A binder for this site on tubulin-specific chaperone A from Gamasina had to fit a helical surface where leucine, valine and methionine side chains lay among glutamates and lysines, mixing oily patches with charges of both signs. All structures and outcomes here were computed, and no affinity was measured.

Target sequence: MSSKPDPRLRTIKIKSGTVNRLAKEVVAYQKESVREEERLAKMKSEGQEENRIKLQEKVILESQMMIPDCRKRLITAWEELEALLSSEKDLEENEDYISARKILDEAQPQLA

Starting binder, 73 residues: GLDEEFRELIERIRVLAEIYEAGEMTEEQRRRLVRALKLFRKFMASGEYEELFREEADPELARRIIELAEEHQ

Folding the sequences together gives this model.
């Protein structure tokens, strides 16, 4: 048995980290957008000034603009990791491989 | 493509600049502005986006974006 680090496992770990980070970013921007919309609704119910309302609408728009860009990057990273795991099935019992597969599965809902 | 990405970047900077000037920017939004301005500098450094920039930003907005990019290097 080899005691040396397997370069394939290092690549898997790097790419799965990228997928995980991007997936979390998409979710974070989505949650931010929801929170900012809830804030807008509260501001309207409180009768806040129109200039304040318009500024909050721009805050919402800004958070929403981040989502498509982040999703495009996630799709690319997801497809690269999936292809890598498919080509390295002899590693499927390894903990890093299993973790990467879990990351792919958990990120998949964020691709759409 | 890259032209569409540049247009979206300019629109994002416009919105962030309005928030910045209103004095309402959170630390998270400030970090996003800095990142967007860094990407803008990369596009402009290529020398290929000056005409598209003029199409997407009127002179007043263009001046504000350039000033912001210089302030946030």
């Amino acid at each position: 048995m080899s005691s040396k680090p397997d370069p394939r496992l290092r690549t898997i770990k790097i790419k799965s980290g990228t997928v995980n980070r991007l997936a979390k970013e998409v979710v974070a921007y989505q949650k931010e957008s929801v929170r900012e919309e809830e804030r807008l609704a509260k501001m309207k119910s409180e009768g806040q000034e129109e200039n304040r309302i318009k500024l909050q609408e721009k805050v919402i728009l800004e958070s929403q603009m981040m989502i498509p860009d982040c999703r495009k990057r996630l799709i690319t990273a997801w497809e690269e990791l999936e292809a890598l795991l498919s080509s390295e099935k002899d590693l499927e019992e390894n903990e890093d491989y299993i973790s990467a597969r879990k990351i792919l599965d958990e990120a998949q809902p964020q691709l759409a | 493509g890259l032209d569409e990405e540049f247009r979206e970047l300019i629109e994002r900077i416009r919105v962030l600049a309005e928030i910045y000037e209103a004095g309402e920017m959170t630390e998270e939004q400030r970090r996003r502005l800095v990142r967007a301005l860094k990407l803008f500098r990369k596009f402009m450094a290529s020398g290929e986006y000056e005409e598209l920039f003029r199409e997407e930003a009127d002179p007043e907005l263009a001046r504000r974006i350039i000033e912001l990019a210089e302030e946030h290097q």

The starting design met the target mainly through its first two helices. Every change below was made in the binder, starting from the best design so far, the current lead.

The first mutant combined Glu5Asp and Glu18Tyr in helix 1. Glu5 had no steady contact, while Glu18 formed a salt bridge with target Lys58. Predicted binding improved greatly, and this became the current lead. Asp5 paired with target Lys72, and Tyr18 packed on target Lys54, Leu55 and Lys58. Both the added charge pair and the ring's broad nonpolar face may have helped.

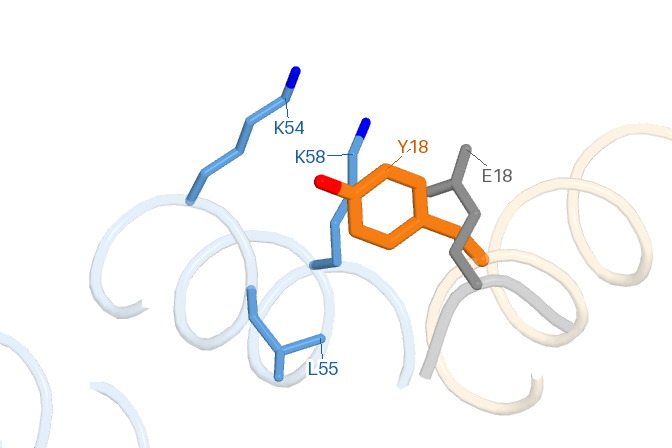
Glu18Tyr beside target Lys54, Leu55 and Lys58, with the old side chain gray, the new one orange and target residues blue. In every panel, a dashed line is a polar contact in that particular model; some don't hold up in repeat predictions, and the text doesn't count them.

Leu2Gly, Glu28Pro and Gln29Arg came next. Leu2 made no steady contact; in helix 2, Glu28 sat near the like-charged target Glu32, and Gln29 grazed target Val59 and Glu62. The trio was expected to improve binding and was carried forward. Arg29 packed on Val59 and Glu62, while Gly2 and Pro28 made no lasting contact. A more positive helix probably suited this acidic patch.

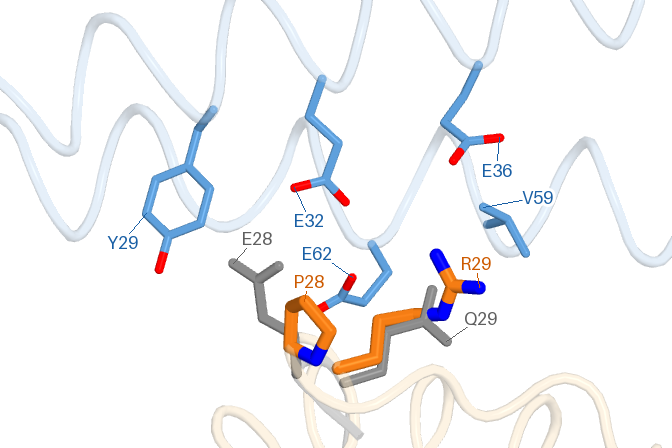
Gln29Arg and Glu28Pro with target Tyr29, Glu32, Glu36, Val59 and Glu62.

Tyr18Glu was paired with Glu24Ala. Tyr18 lay on target Leu55 and Lys58, and the loop residue Glu24 touched Leu55 and bridged to target Arg52. Carrying both, the binder was about level with the current lead in predicted binding, so neither was kept. Glu18 regained its Lys58 salt bridge but left Leu55; Ala24 kept only Leu55. Opposing effects may have cancelled.

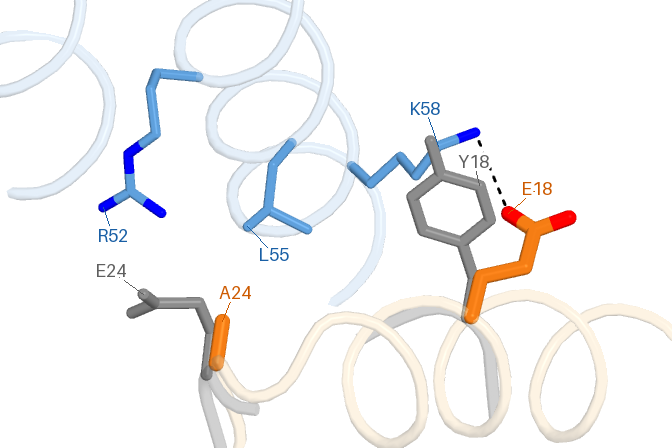
Tyr18Glu and Glu24Ala with target Arg52, Leu55 and Lys58.

Tyr18Glu was then combined with His72Phe, at a position with no steady target contact. Predicted binding was reduced. Phe72 stayed off the target, while Glu18 again gave up Leu55 for the salt bridge, and binder Val15 and Ile19 each lost some packing. Removing the ring was the likelier cause.

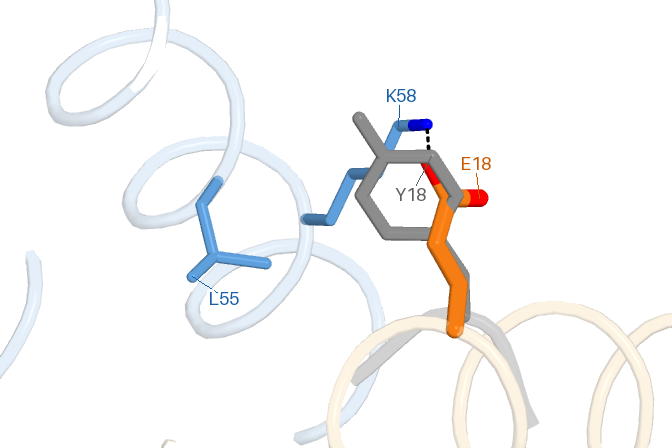
Tyr18Glu with target Leu55 and Lys58.

Phe40Trp in helix 2 and Glu60Ala in helix 4 replaced residues outside the interface. They were expected to leave binding about as it was, and the current lead stood. Neither new side chain engaged the target.

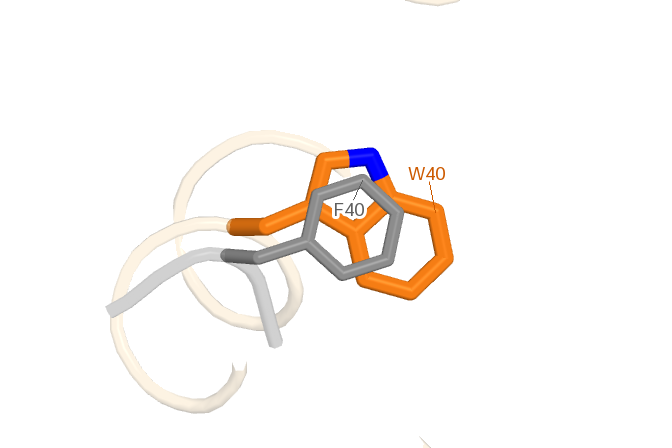
Phe40Trp, with no target residue close enough to draw.

Glu8Met and Ile19Leu altered helix 1, where Glu8 paired with target Lys72 and Ile19 packed on target Lys58, Val59 and Glu62. With these changes, the binder was greatly impaired in predicted binding. Met8 touched target Met65, Leu19 kept the same partners, and binder Arg29 lost its packing on Glu62. The missing salt bridge or leucine's different branching could have been responsible.

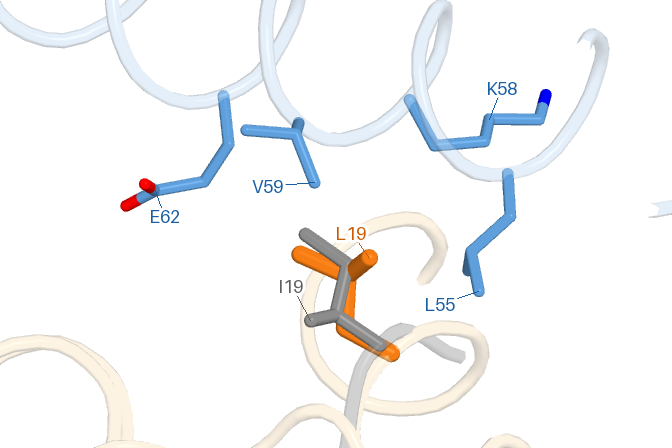
Ile19Leu with target Leu55, Lys58, Val59 and Glu62.

Ala22Ile came with Arg32Lys. Ala22 rested on target Leu55, while binder Arg32 packed on target Tyr29 and Met66 and bridged to target Glu32 and Glu62. Predicted binding dropped sharply, and the binder could not be placed reliably. Isoleucine may have crowded Leu55, and lysine lacks the broad guanidinium group that can span two carboxylates.

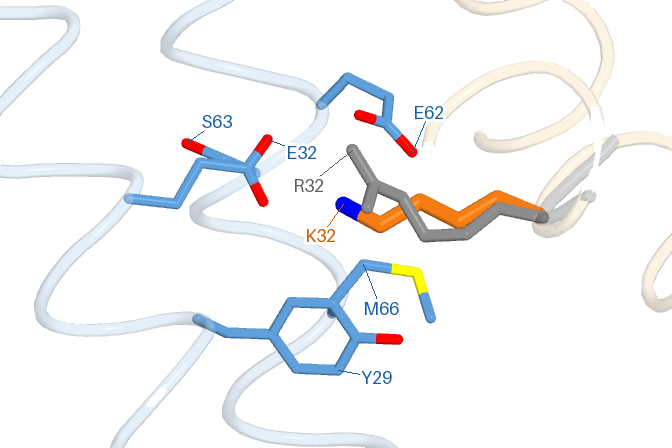
Arg32Lys laid onto the earlier pose, with target Tyr29, Glu32, Glu62 and Met66.

Another mutant joined Tyr18Glu, at the contact with target Leu55 and Lys58, to Glu48Pro and Ala62Arg, both outside the interface. The set was expected to weaken binding. Pro48 and Arg62 found no partners, Glu18 held only Lys58, and binder Val15 and Ile19 again lost packing, suggesting that tyrosine helped seat its neighbours.

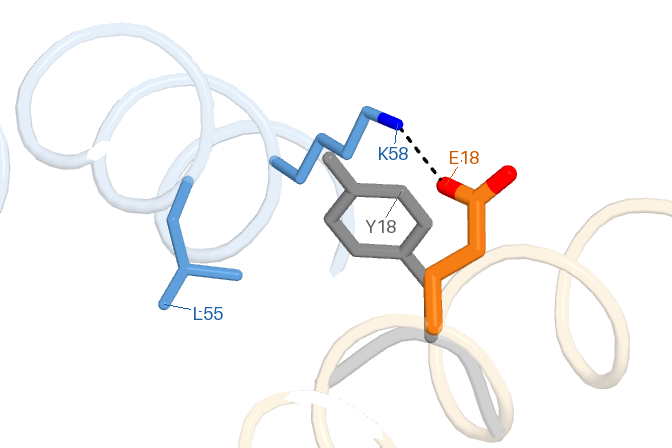
Tyr18Glu beside target Leu55 and Lys58.

Val15Ser and Ala22Lys changed two helix 1 contacts: Val15 lay against target Lys58, Glu62 and Met65, and Ala22 against target Leu55. Relative to the current lead, this binder was far weaker in predicted binding. Its position was uncertain, plausibly because polar groups had replaced two nonpolar packing residues.

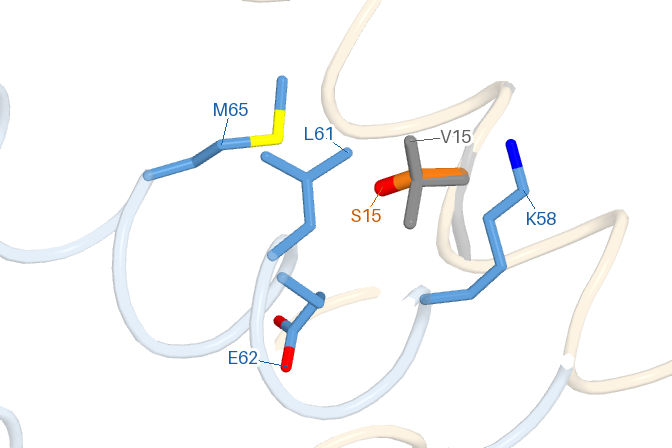
Val15Ser laid onto the earlier pose, with target Lys58, Leu61, Glu62 and Met65.

Glu24Asp and Arg32Lys preserved charge. Glu24 had reached target Arg52 and Leu55, and Arg32 the target's Tyr29, Glu32, Glu62 and Met66. Computed binding fell steeply, with no dependable binding geometry. Two mutants sharing Lys32 had now fared badly, hinting that charge alone could not replace arginine, though neither isolated that change.

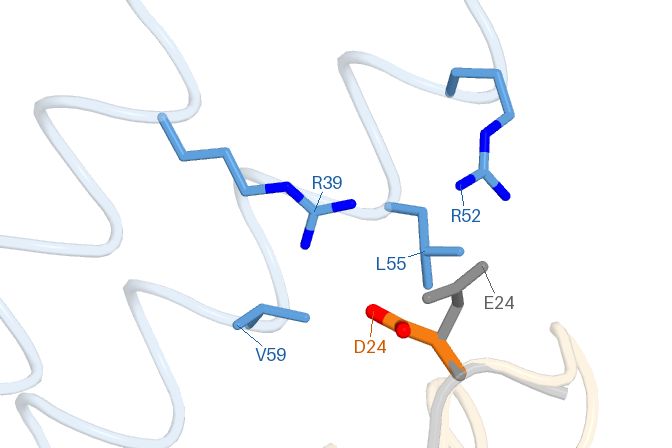
Glu24Asp laid onto the earlier pose, with target Arg39, Arg52, Leu55 and Val59.

Glu24Ala and Phe40Trp were then tried together. Glu24 contacted target Arg52 and Leu55, and Phe40 had no steady partner. The pair was expected to improve binding and became the current lead. Ala24 retained Leu55, and Trp40 stayed off the target. The Arg52 salt bridge appeared dispensable, but the contacts did not explain the gain.

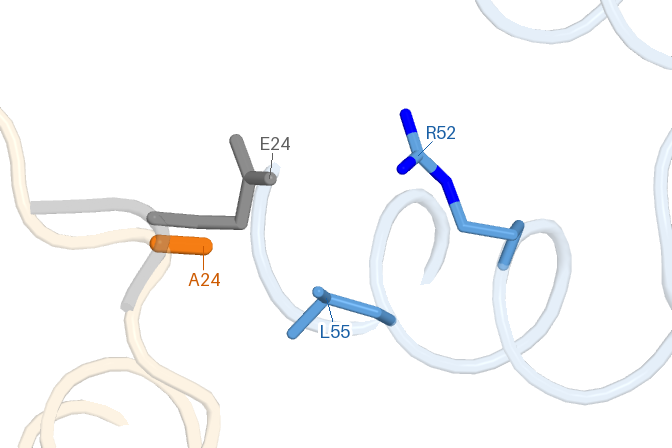
Glu24Ala with target Arg52 and Leu55.

Glu8Leu, Tyr18Glu and Arg29Phe followed. Glu8 paired with target Lys72, Tyr18 covered target Leu55 and Lys58, and Arg29 by now bridged to target Glu32, Glu36 and Glu62. Carrying all three, the binder was severely impaired in predicted binding and had no convincing pose. Lost charge pairing probably compounded the loss of the tyrosine.

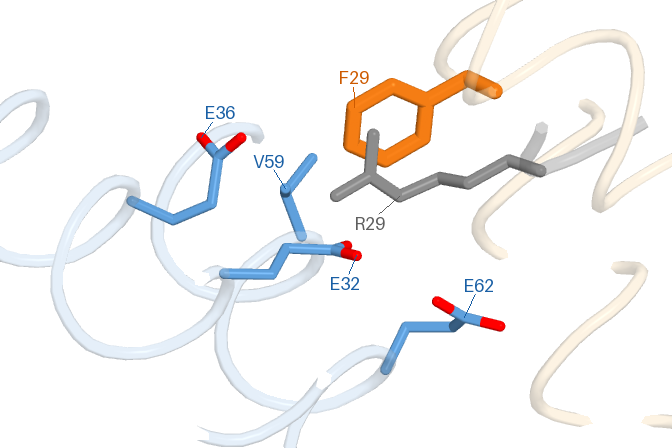
Arg29Phe with target Glu32, Glu36, Val59 and Glu62.

Val15Ala and Leu16Glu changed the middle of helix 1. Val15 packed on target Lys58, Leu61, Glu62 and Met65, and Leu16 on Glu62. Predicted binding was greatly reduced, and no reliable complex emerged. Alanine may have left a gap, while Glu16 would have faced a like charge.

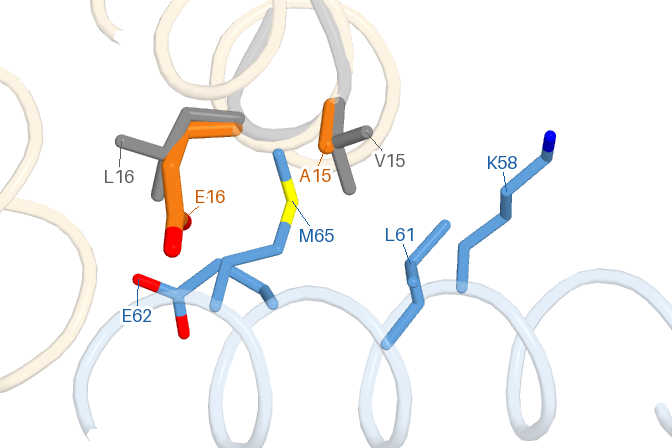
Val15Ala and Leu16Glu laid onto the earlier pose, with target Lys58, Leu61, Glu62 and Met65.

Arg12Ile was combined with Ala22Asp. Arg12 lay on target Met65 and paired with target Asp69; Ala22 touched target Leu55. These changes were expected to weaken binding greatly, and the binder's placement was doubtful. Isoleucine could not form the salt bridge, and aspartate would have put a charge against leucine.

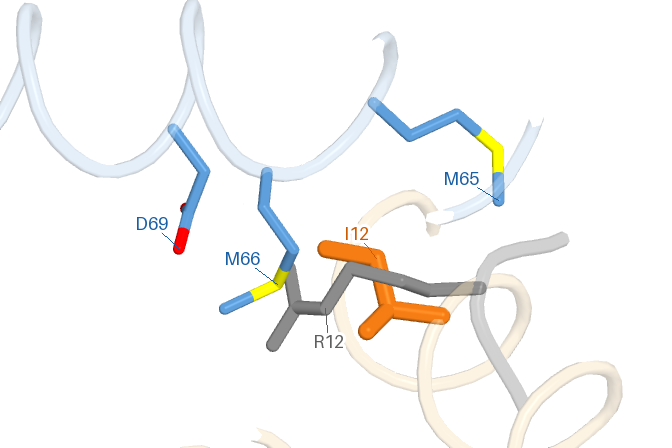
Arg12Ile with target Met65, Met66 and Asp69.

Glu8Ala and Tyr18Glu replaced the partners of target Lys72 and of target Leu55 and Lys58, respectively. This binder trailed the current lead in predicted binding. Ala8 made no steady contact, Glu18 held only Lys58, and binder Arg12 and Arg29 lost target Asp69 and Val59, respectively. Either change could have loosened the fit.

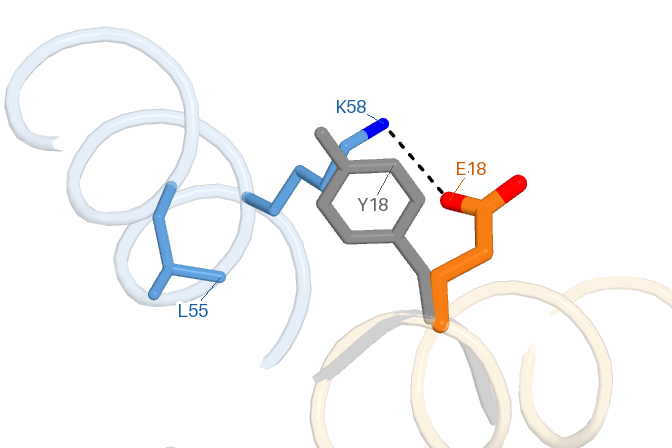
Tyr18Glu next to target Leu55 and Lys58.

Glu11Arg came with Arg32Tyr. Glu11 packed on target Met65, and Arg32 held target Tyr29, Glu32, Glu62 and Met66. Modelled binding was much reduced, without a trustworthy pose. Tyrosine could not supply arginine's salt bridges, although Arg11 may also have contributed.

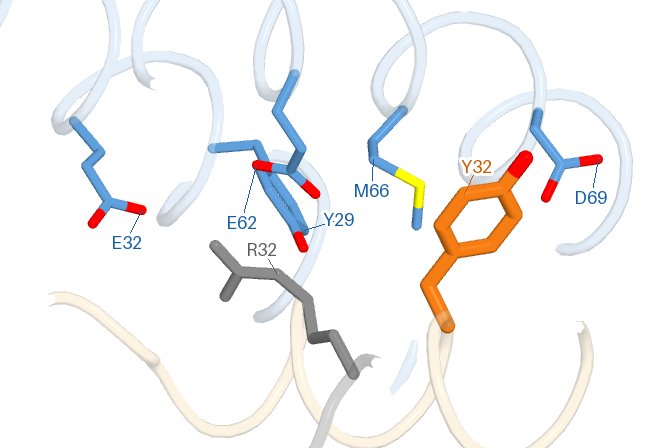
Arg32Tyr laid onto the earlier pose, with target Tyr29, Glu32, Glu62 and Met66.

Tyr18Asp and Arg35Phe replaced the ring on target Leu55 and Lys58 and a helix 2 arginine that only brushed target Tyr29. They were expected to weaken binding substantially. Asp18 bridged to Lys58 without packing on it, and Phe35 found no partner. Charge pairing again seemed a poor substitute for nonpolar contact.

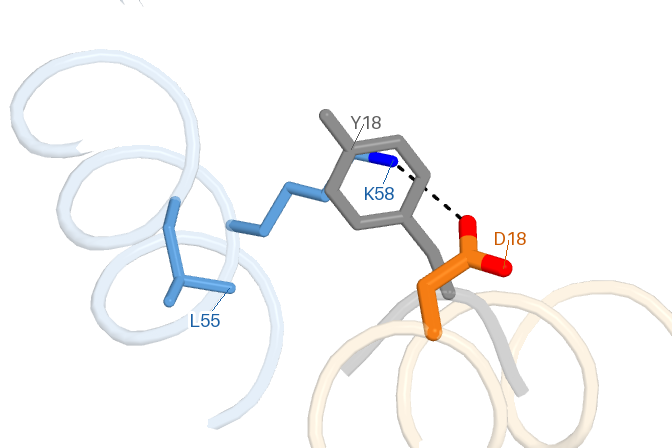
Tyr18Asp with target Leu55 and Lys58.

Val15Ile, Tyr18Trp and Arg29Thr were made together. Val15 sat among target Lys58, Leu61, Glu62 and Met65, Tyr18 on target Leu55 and Lys58, and Arg29 at the target's glutamate cluster. With them, the binder was far below the current lead in predicted binding and could not be positioned with confidence. The larger side chains may have overfilled their sites, or losing Arg29 may have been enough.

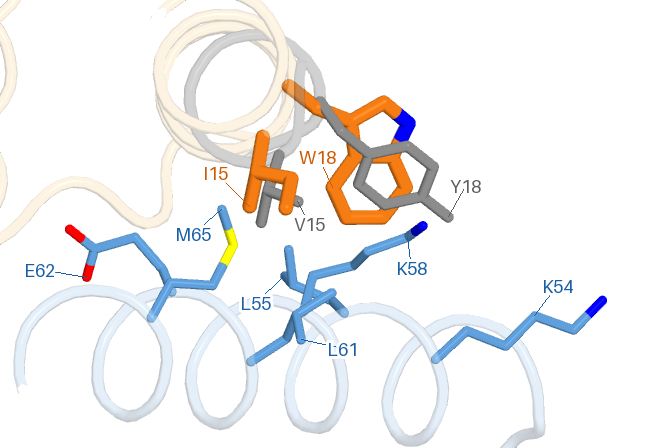
Val15Ile and Tyr18Trp with target Lys54, Leu55, Lys58, Leu61, Glu62 and Met65.

Gly1Ser and Met25Leu changed loop residues with no steady target contact. Predicted binding improved, and both were kept. Neither new residue engaged the target, but binder Arg29 gained a hydrogen bond to target Ser63 and left target Val59, while binder Ile19 left target Glu62. Any benefit was presumably indirect.

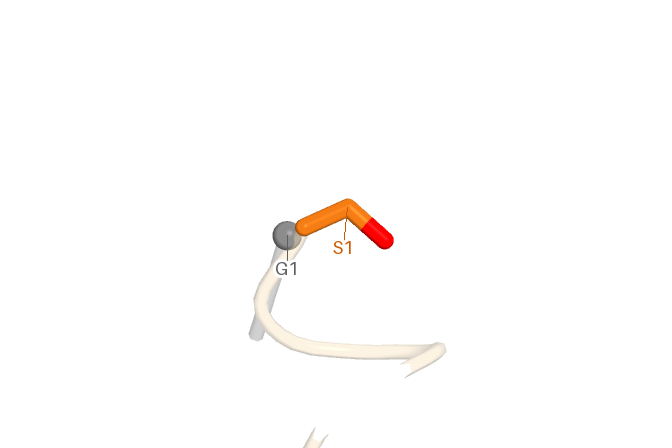
Gly1Ser, with no target residue near enough to draw.

That mutant was the best overall, with a confidently modelled interface and far better predicted binding than the start. It carried Gly1Ser, Leu2Gly, Glu5Asp, Glu18Tyr, Glu24Ala, Met25Leu, Glu28Pro, Gln29Arg and Phe40Trp.

Final binder: SGDEDFRELIERIRVLAYIYEAGALTEPRRRRLVRALKLWRKFMASGEYEELFREEADPELARRIIELAEEHQ

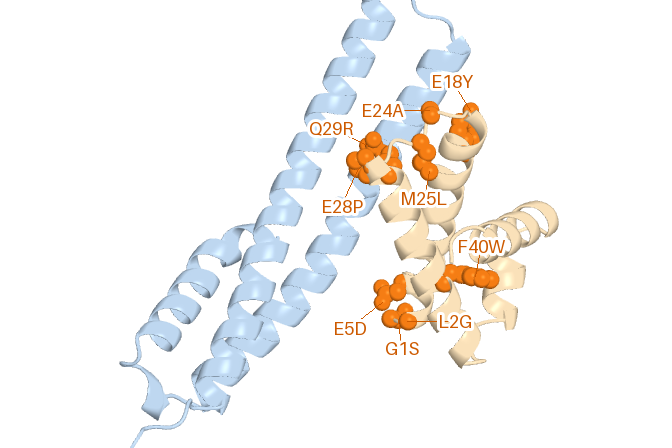
The final complex, with the target pale blue, the binder pale orange and side chains differing from the start as orange spheres.

The predictions favored a nonpolar stripe on binder helix 1, made of Val15, Leu16, Tyr18, Ile19 and a small Ala22, against target Leu55, Val59, Leu61, Met65 and the stems of Lys58 and Glu62. Around it they favored matched charges: binder Asp5 and Glu8 at target Lys72, binder Arg12 at target Asp69, and binder Arg29 and Arg32 at the cluster of target Glu32, Glu36 and Glu62. Alanine sufficed at binder position 24.

They generally disfavored an acid in place of Tyr18, polar or resized side chains in the stripe, loss of Glu8, and replacement of the interface arginines, even by lysine at position 32. Because every mutant carried several changes, these preferences were firmer as a pattern than for any single residue.